# Recognizing a charged helix and its apolar edge on a DUF4160 protein

This site on a DUF4160 domain-containing protein from Betaproteobacteria poses a problem of mixed chemistry. A helical stretch presents acidic and basic side chains close together, beside a short strand bearing leucine and phenylalanine. A binder, here an antibody Fv, must accommodate both, paying for the water it strips from each charge it buries.

Target: MGTLFRFGVWRIMIYTLDHPPAHVHVVGPNGRAKIALNCQNGRPLPIAAFGMDAVLLTKLVDAVAERQDSLCEAWRQLHGST

Starting design: VH: QVQLQQSGADLVRPGASVKLSCTASGFTYTSGSIHWVKQRPEQGLEWIGRIRLKSGETKYAPKFQDKATLTADTSSNTAYLQLSSLTSEDTAVYYCGRGTEFRSWGQGTTLTVSS VL: DIVMTQSQKLMSTSVGDRVSITCKASQIIDGIVAWYQQKPGQSPKPLIYLVSIRVTGVPDRFTGSGSGTDFTLTINNVQSDDLADYFCLQNYGDTNTFGAGTKLELK

Backbone model:
């Protein structure tokens, strides 16, 4: 379990004990989200979100989207499949 | 796979302007950006700026705000770097790159500014 | 703007050695550092993203590490094919900046 990068106070993480399909956890002091990675093509999709409004969630999804290829590589290195 | 094809080498006079192109193929998601980088001999890489292809939104490094203009043609999936008021300091290889992580790089365009 | 400083402009090494190339950021940039290799006449080649995530196909003798302001590219068991220029990149904010580069050569 480790932080791959930060967006403000939010940590974008991939857990070592987790299962496909590929996703990231977004963790902050007052909320969290889970965002599915679309490693074959397309925009990542929020699965769950707490403690944030739609504008913030969209910014977090955009930050994930900009780095999705690297996040998918990290997921494959930890879990073997996406 | 995204492939980036840049325009050919150019030789121009001081004071002129030039427009370099970068055409992306194999782009697979909708929010692509093209970044531009300058490299002079014996020098590192200097980030010039980026343009988001769909929106046309640009961001420039401060050093290049008065030198460079980034534009895009979404119908041809092509980004352009225009350099104005050329001097010998603009002689360099110019690269385009895909996305903020530079996942793909163009082959480079050599610009020579000579009287 | 965030400045990335590669204090070593030139490093001499021998085949089989372990080499560490450093990059220091002017502010904390947690998790958003990449490394590139460039050989003469070629475009830069990506090696590592997000500090430590190796690009598929890059040999595992290339490793990335670091946090905060201090980041390192380590090459174990240096091969002659590894002789090149190496650049760090930050893309933490809305701008990108590269380090000035470190040239790796044989003794």
């Amino acid at each position: 379990m480790g932080t791959l990068f930060r967006f403000g106070v939010w940590r974008i993480m991939i857990y070592t004990l987790d299962h496909p399909p590929a996703h990231v956890h977004v963790v902050g002091p007052n909320g969290r989200a889970k965002i599915a990675l679309n490693c074959q093509n397309g925009r990542p999709l929020p699965i769950a979100a707490f403690g944030m409004d739609a504008v913030l969630l969209t910014k977090l999804v955009d930050a994930v989207a900009e780095r999705q290829d690297s996040l998918c590589e990290a997921w494959r290195q930890l879990h073997g499949s996406t | 796979q995204v492939q980036l094809q840049q325009s050919g080498a150019d030789l121009v006079r001081p004071g002129a302007s030039v427009k370099l192109s970068c055409t992306a193929s194999g782009f697979t998601y909708t929010s692509g950006s093209i970044h531009w980088v300058k490299q002079r001999p014996e020098q590192g890489l200097e980030w010039i700026g980026r343009i988001r292809l769909k929106s046309g939104e640009t961001k420039y490094a401060p050093k290049f705000q008065d030198k460079a203009t980034l534009t895009a043609d979404t119908s041809s999936n092509t980004a352009y770097l225009q350099l104005s008021s050329l001097t010998s300091e603009d002689t360099a290889v110019y690269y385009c790159g895909r996305g903020t992580e530079f996942r793909s790089w163009g082959q480079g365009t050599t610009l020579t500014v000579s009287s | 703007d965030i400045v990335m400083t590669q204090s070593q402009k030139l490093m001499s090494t021998s085949v089989g050695d372990r080499v560490s190339i450093t990059c220091k950021a002017s502010q904390i940039i947690d998790g958003i550092v990449a490394w590139y290799q460039q050989k003469p006449g070629q475009s830069p080649k990506p090696l590592i993203y997000l500090v430590s995530i190796r690009v598929t196909g890059v040999p595992d003798r290339f490793t990335g590490s670091g946090s905060g302001t201090d980041f390192t590219l380590t090459i174990n068991n240096v091969q002659s094919d590894d002789l090149a220029d190496y650049f760090c990149l930050q893309n933490y904010g809305d701008t990108n900046t590269f380090g000035a580069g470190t040239k790796l050569e044989l003794k």

Every statement about binding is an inference from predicted structures, with no measurement behind it. Numbering is sequential along each chain. Binder residues are marked VH or VL, and unmarked residues belong to the target. Each design is compared with the working design, the best so far, which is initially the starting sequence.

## The strand edge and the middle of the helix

The first design is VL L50M + VL N91L. VL L50, in CDR-L2, packs against F5 and S70, while VL N91, in CDR-L3, hydrogen-bonds to R67 through its backbone. Computed binding goes down. The methionine touches L4, F5 and L71 but leaves S70, and the backbone bond survives. Either mutation could be responsible.

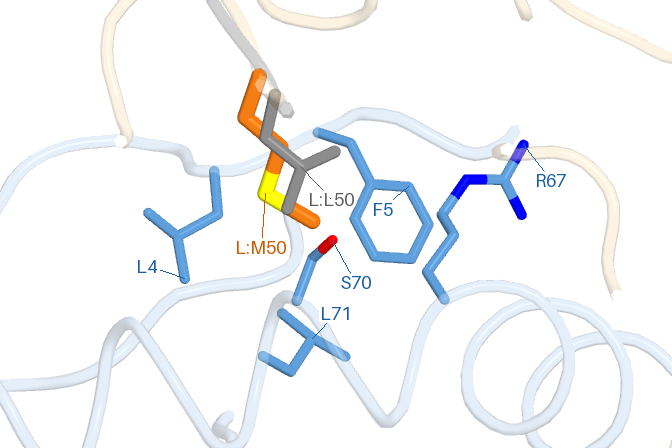
VL L50M beside L4, F5, R67, S70 and L71, with the old side chain gray, the new one orange and target residues blue. Throughout, dashed lines are the polar contacts of just the one model drawn; the discussion ignores those that don't recur across predictions.

In VH T100Y + VL D30S, a CDR-H3 threonine that grazes E66 and R67 changes along with a CDR-L1 aspartate salt-bridged to R6. The pair is predicted to impair binding. The pose shifts, with the tyrosine lying against E66 and R67 and the serine bonding to the T3 backbone. Added bulk or the lost charge pair may be the cause.

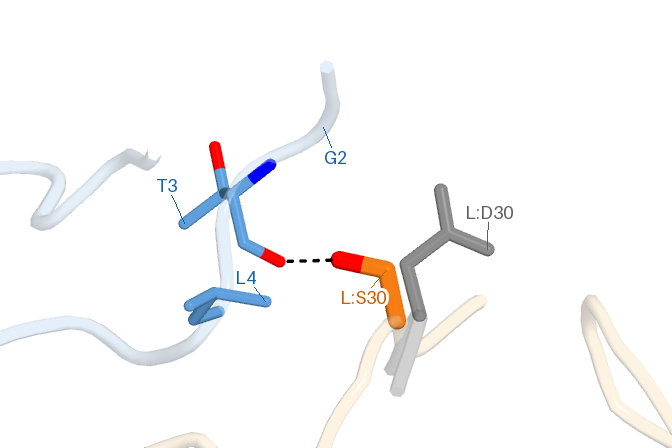
VL D30S near G2, T3 and L4, with the old binder laid onto the new pose.

VH T100S alone removes a methyl group from that lightly touching threonine. Computed binding falls. The serine's backbone, VH S33 and VH H35 all gain hydrogen bonds to E66, while VH R103 loses its salt bridge to D69. Extra hydrogen bonds evidently do not guarantee a better prediction.

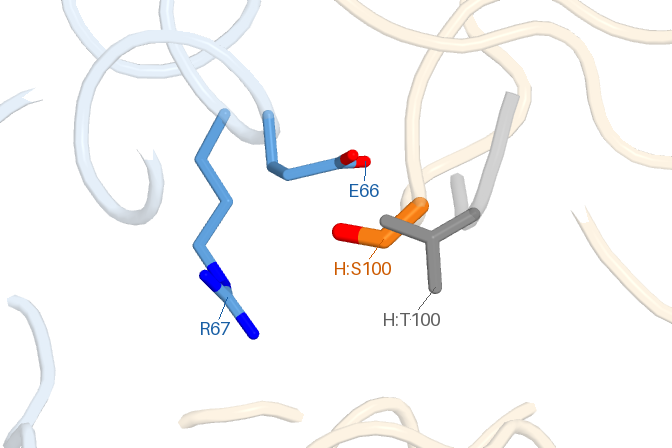
VH T100S with E66 and R67.

## CDR-L2 and CDR-H3 along the helix

VL R54K alters a CDR-L2 residue whose backbone bonds to Q77. Predicted binding is essentially unchanged, and the working design stays. Lysine keeps the bond, as expected of a main-chain contact.

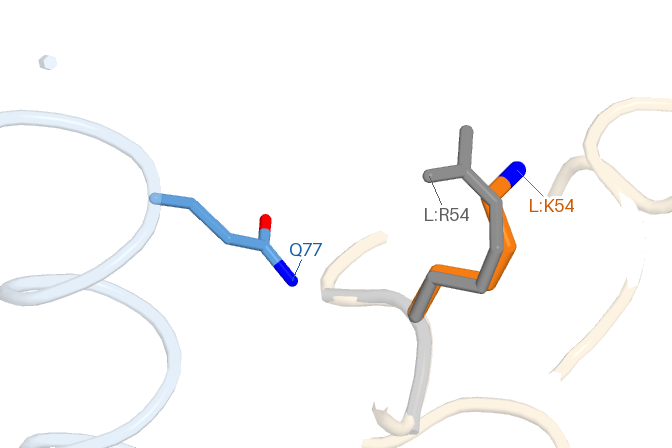
VL R54K beside Q77.

VH E101Y + VL R54D reverses the charge at that position and replaces the CDR-H3 glutamate that rests on R67 and hydrogen-bonds to S70. Computed binding drops sharply. No reliable pose emerges, so there are no new contacts to read. A ring may fit poorly in the glutamate's polar niche, but the charge reversal could also contribute.

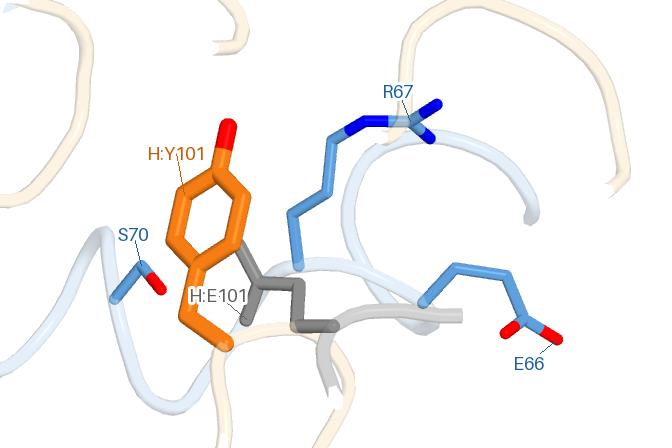
VH E101Y with E66, R67 and S70.

## CDR-L1 and the neighboring loops

VL G31V adds a branched side chain where glycine only brushes L4 and F5. This is predicted to impair binding. Valine packs against L4, and the VH R103 bridge to D69 is lost. Branching next to the backbone may constrain the loop unfavorably.

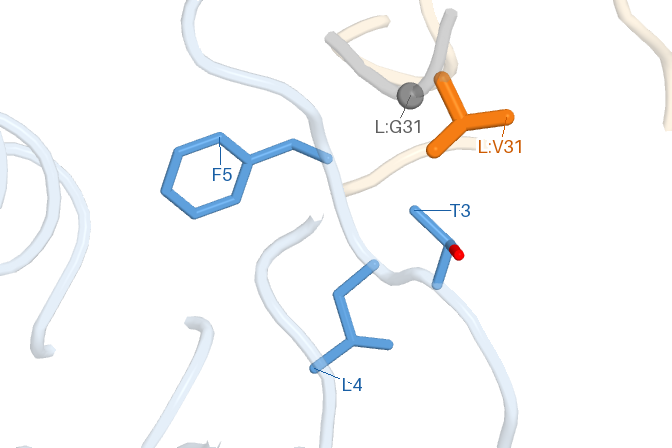
VL G31V near T3, L4 and F5.

VL I32W enlarges the residue resting on F5. Computed binding goes down. Tryptophan bonds to the L4 backbone and spreads over L4, F5, R67, S70 and L71, but VL Y49 leaves S70 and VL R54 releases Q77. The indole probably makes room for itself at its neighbors' expense.

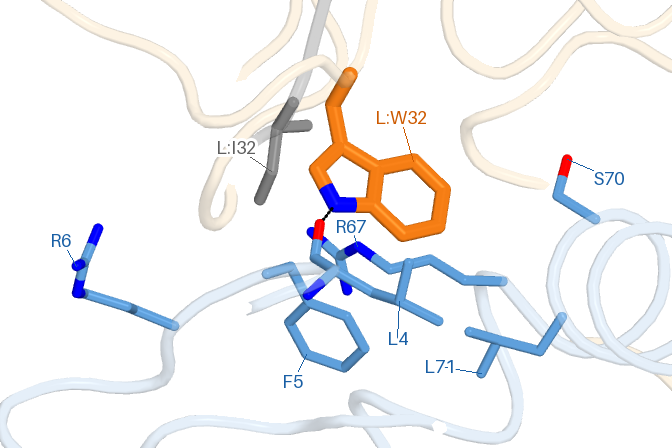
VL I32W among L4, F5, R6, R67, S70 and L71.

VH Y29S + VH T100E changes a CDR-H1 tyrosine at the fringe of N41 and G42, and the threonine near E66 and R67. Predicted binding weakens. Serine settles against G42, while the new glutamate lies against E66. Repulsion between the carboxylates is plausible, though neither mutation is tested alone.

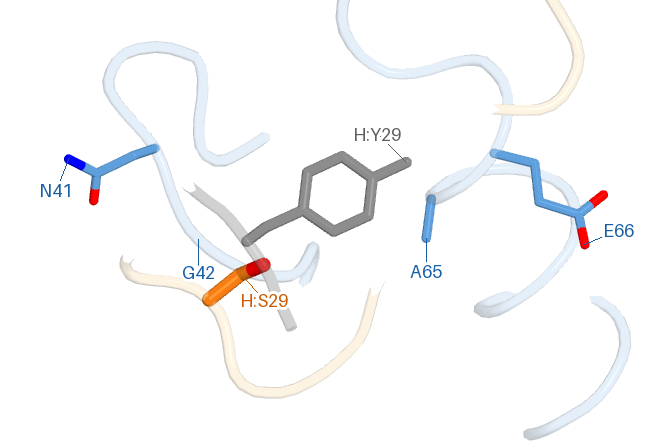
VH Y29S near N41, G42, A65 and E66.

VL D30E + VL R54V lengthens the acid paired with R6 and changes the residue bonded to Q77. Computed binding holds level, and neither mutation is kept. Glutamate touches R6 without the salt bridge, and valine preserves the backbone bond. The VH R103 bridge to D69 disappears here too, so its loss is a doubtful explanation for the earlier declines.

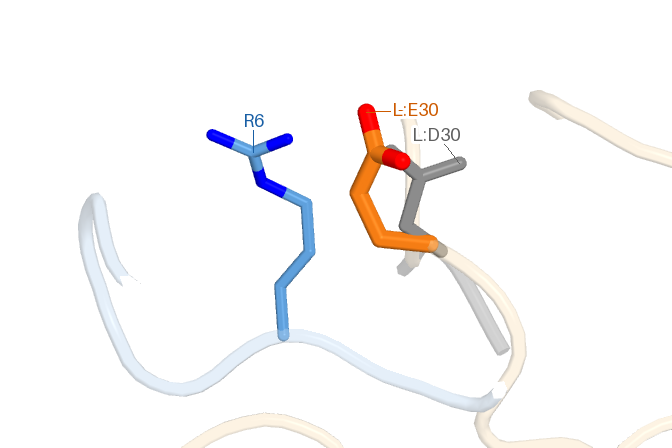
VL D30E beside R6.

VL I32V trims the side chain on F5 by one carbon. The prediction is about the same, so isoleucine stays. Valine contacts F5 and R67, suggesting that a compact aliphatic group suffices.

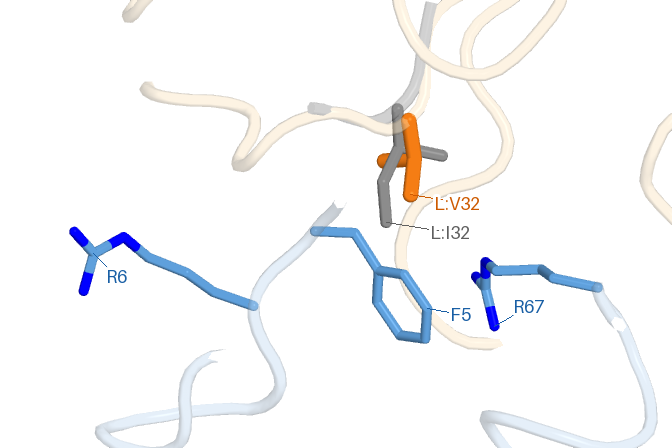
VL I32V with F5, R6 and R67.

VL D30E + VL G31K changes both the salt-bridge partner of R6 and the glycine near L4 and F5. Computed binding goes up, and this becomes the working design. Glutamate now hardly reaches R6, and lysine has no consistent target contact. Elsewhere, VH R98 bonds to N41 and VH E101 to the D69 backbone, while VH R103 loses its bridges to D69 and E73. Local contacts do not explain the gain, which may come from a subtle reseating of the Fv.

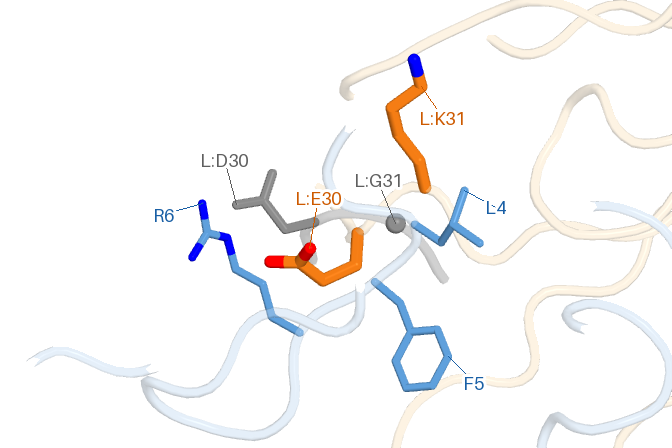
VL D30E + VL G31K near L4, F5 and R6.

## The heavy chain around E66 to S70

VH S31W + VH E101V replaces a CDR-H1 serine that skims A65 and the glutamate bonded to the backbone of D69 and S70 and to the S70 side chain. The pair is predicted to impair binding severely. The pose shifts, tryptophan meets G42, and valine merely packs against S70. As with tyrosine, removing the carboxylate accompanies a large loss, although again a second mutation shares the blame.

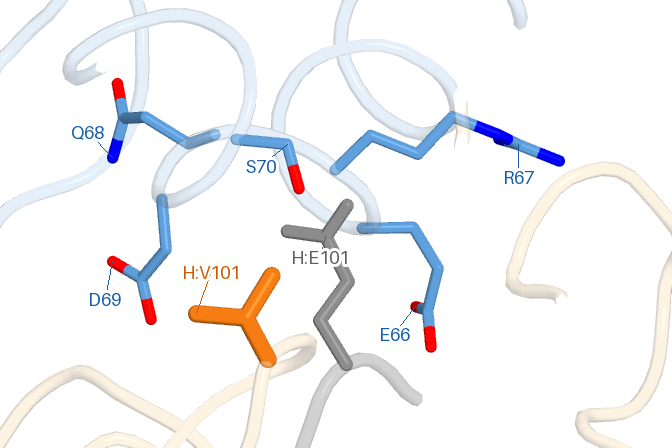
VH E101V beside E66, R67, Q68, D69 and S70.

VH E101D shortens that same hydrogen-bonding acid by one methylene. Computed binding rises, and the mutation joins the working design. Aspartate keeps the bonds and adds packing on D69 despite their like charges. VH F27 reaches N41, and VH H35 and the VH T100 backbone bond to E66. The shorter side chain probably draws CDR-H3 closer to the helix.

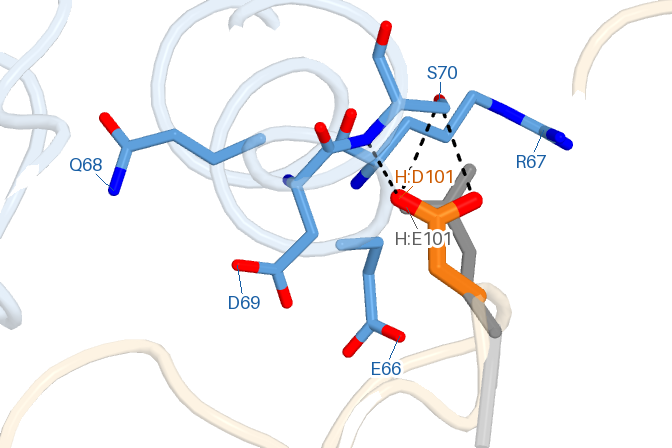
VH E101D beside E66, R67, Q68, D69 and S70.

VH R103Y replaces the CDR-H3 arginine that now only packs against D69. Computed binding goes down steeply. Tyrosine touches D69 and S70 and bonds to E73, but VH D101 loses its contact with R67 and its bond to the D69 backbone. The ring may displace the aspartate, and the positive charge may have been offsetting the clustered acids even without a salt bridge.

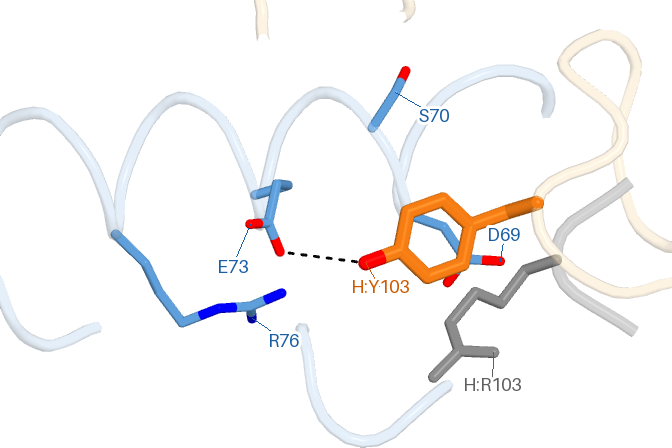
VH R103Y with D69, S70, E73 and R76.

VH T100S + VL N91S changes the threonine, now packed against E66 and R67 and backbone-bonded to E66, and the asparagine bonded to R67. Predicted binding shows no clear change, and the pair is set aside. VH S100 adds a side-chain bond to E66 and VL S91 holds R67 through its backbone, so the small polar replacements appear to do equivalent work.

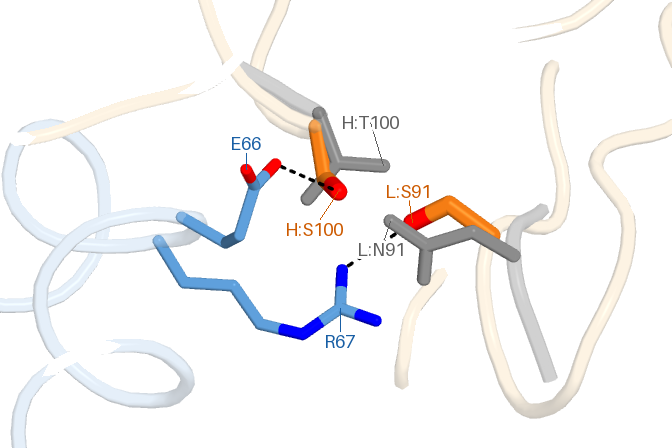
VH T100S + VL N91S with E66 and R67.

VH T100S + VL I32L combines the same change at E66 with an isomer of the isoleucine lying on F5 and R67. This is predicted to improve binding, and both mutations enter the working design. Serine bonds to the E66 backbone and leucine keeps both packing partners. VL E30 regains R6, VL K31 reaches L4, and VH R52 forms a salt bridge with D62. Serine has not helped before, which hints at leucine or the combination, but nothing isolates the cause.

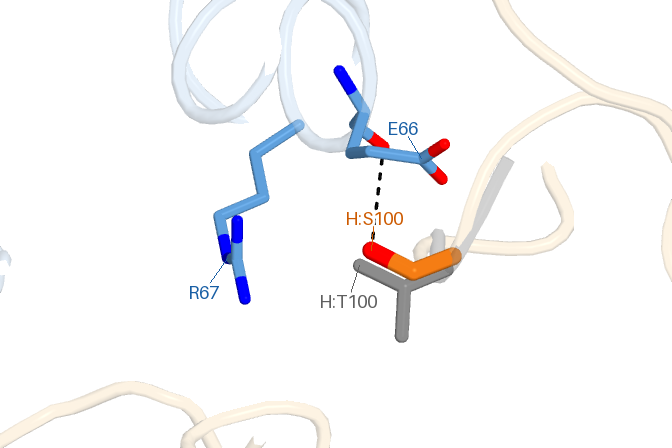
VH T100S with E66 and R67.

## The flanks of the helical patch

VH R52I + VH G99N removes the CDR-H2 arginine paired with D62 and adds a side chain where a CDR-H3 glycine grazes E66. Computed binding stays level, leaving the working design as it is. Isoleucine scarcely touches D62, while asparagine packs against E66 and bonds to the A65 backbone. Either the effects cancel or both are small.

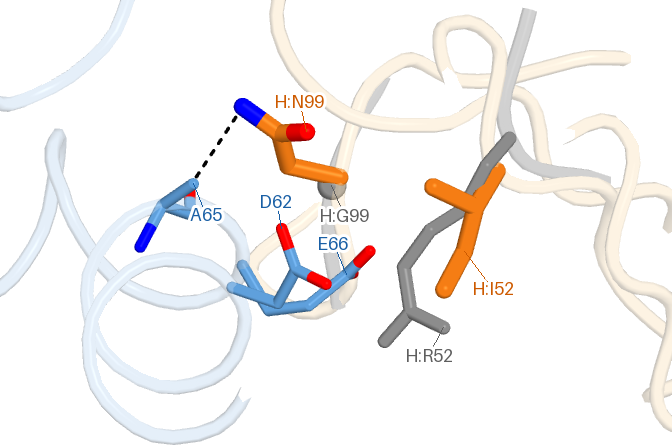
VH R52I + VH G99N near D62, A65 and E66.

VL I53E puts an acid in place of the CDR-L2 side chain covering E73, A74 and Q77. The mutation is predicted to impair binding. Glutamate retains only a glancing contact with Q77, and VH D101 loses its hold on D69. Lost apolar packing and repulsion from E73 are likely reasons.

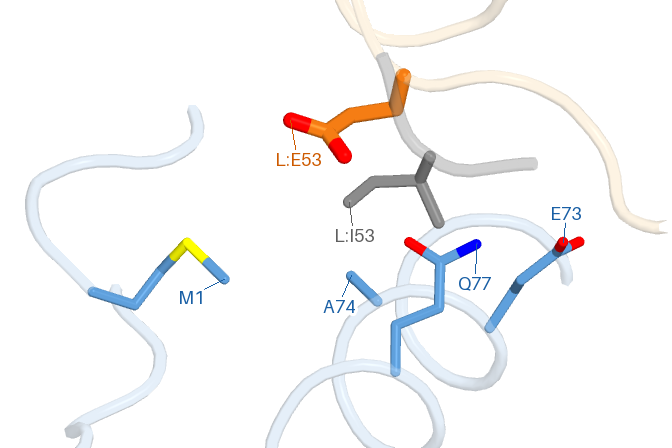
VL I53E near M1, E73, A74 and Q77.

## What the site asks of a binder

The best design carries VH T100S + VH E101D + VL D30E + VL G31K + VL I32L. Its modelled interface is confident, and its computed binding is far above the starting design's.

Final design: VH: QVQLQQSGADLVRPGASVKLSCTASGFTYTSGSIHWVKQRPEQGLEWIGRIRLKSGETKYAPKFQDKATLTADTSSNTAYLQLSSLTSEDTAVYYCGRGSDFRSWGQGTTLTVSS VL: DIVMTQSQKLMSTSVGDRVSITCKASQIIEKLVAWYQQKPGQSPKPLIYLVSIRVTGVPDRFTGSGSGTDFTLTINNVQSDDLADYFCLQNYGDTNTFGAGTKLELK

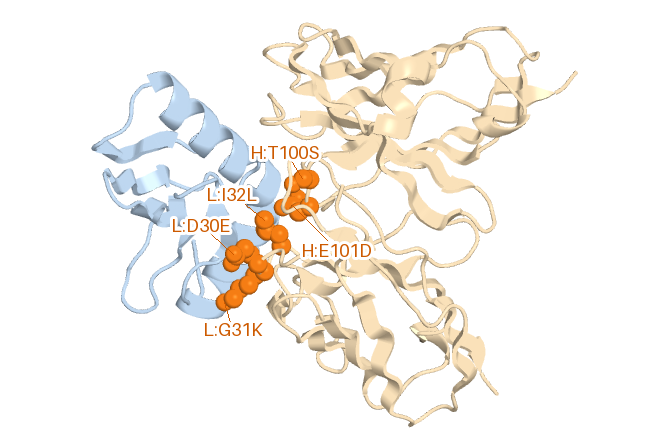
The final complex, with the target pale blue, the binder pale orange and side chains that differ from the start as orange spheres.

The predictions favor a short acid at VH 101, bonding to S70 and the adjacent backbone, with arginine at VH 103 against D69. E66 is held by VH S33, VH H35 and a small hydroxyl-bearing residue at VH 100. On the light chain, they favor a modest aliphatic group at VL 32 on F5 and R67, leucine at VL 50 on S70, and isoleucine at VL 53 across E73, A74 and Q77. Glutamate at VL 30 faces R6, with lysine at VL 31 beside L4, though these two are supported only as a pair. VL 54 accepts lysine or valine.

The predictions disfavor tyrosine at VH 103, tryptophan at VL 32, valine at VL 31 and an acid at VL 53. Less certainly, because the evidence comes from paired mutations, they argue against bulk or negative charge at VH 100 and against losing the carboxylate at VH 101. Side chains that leave CDR-H3 well seated on the helix appear to matter more than added contact area.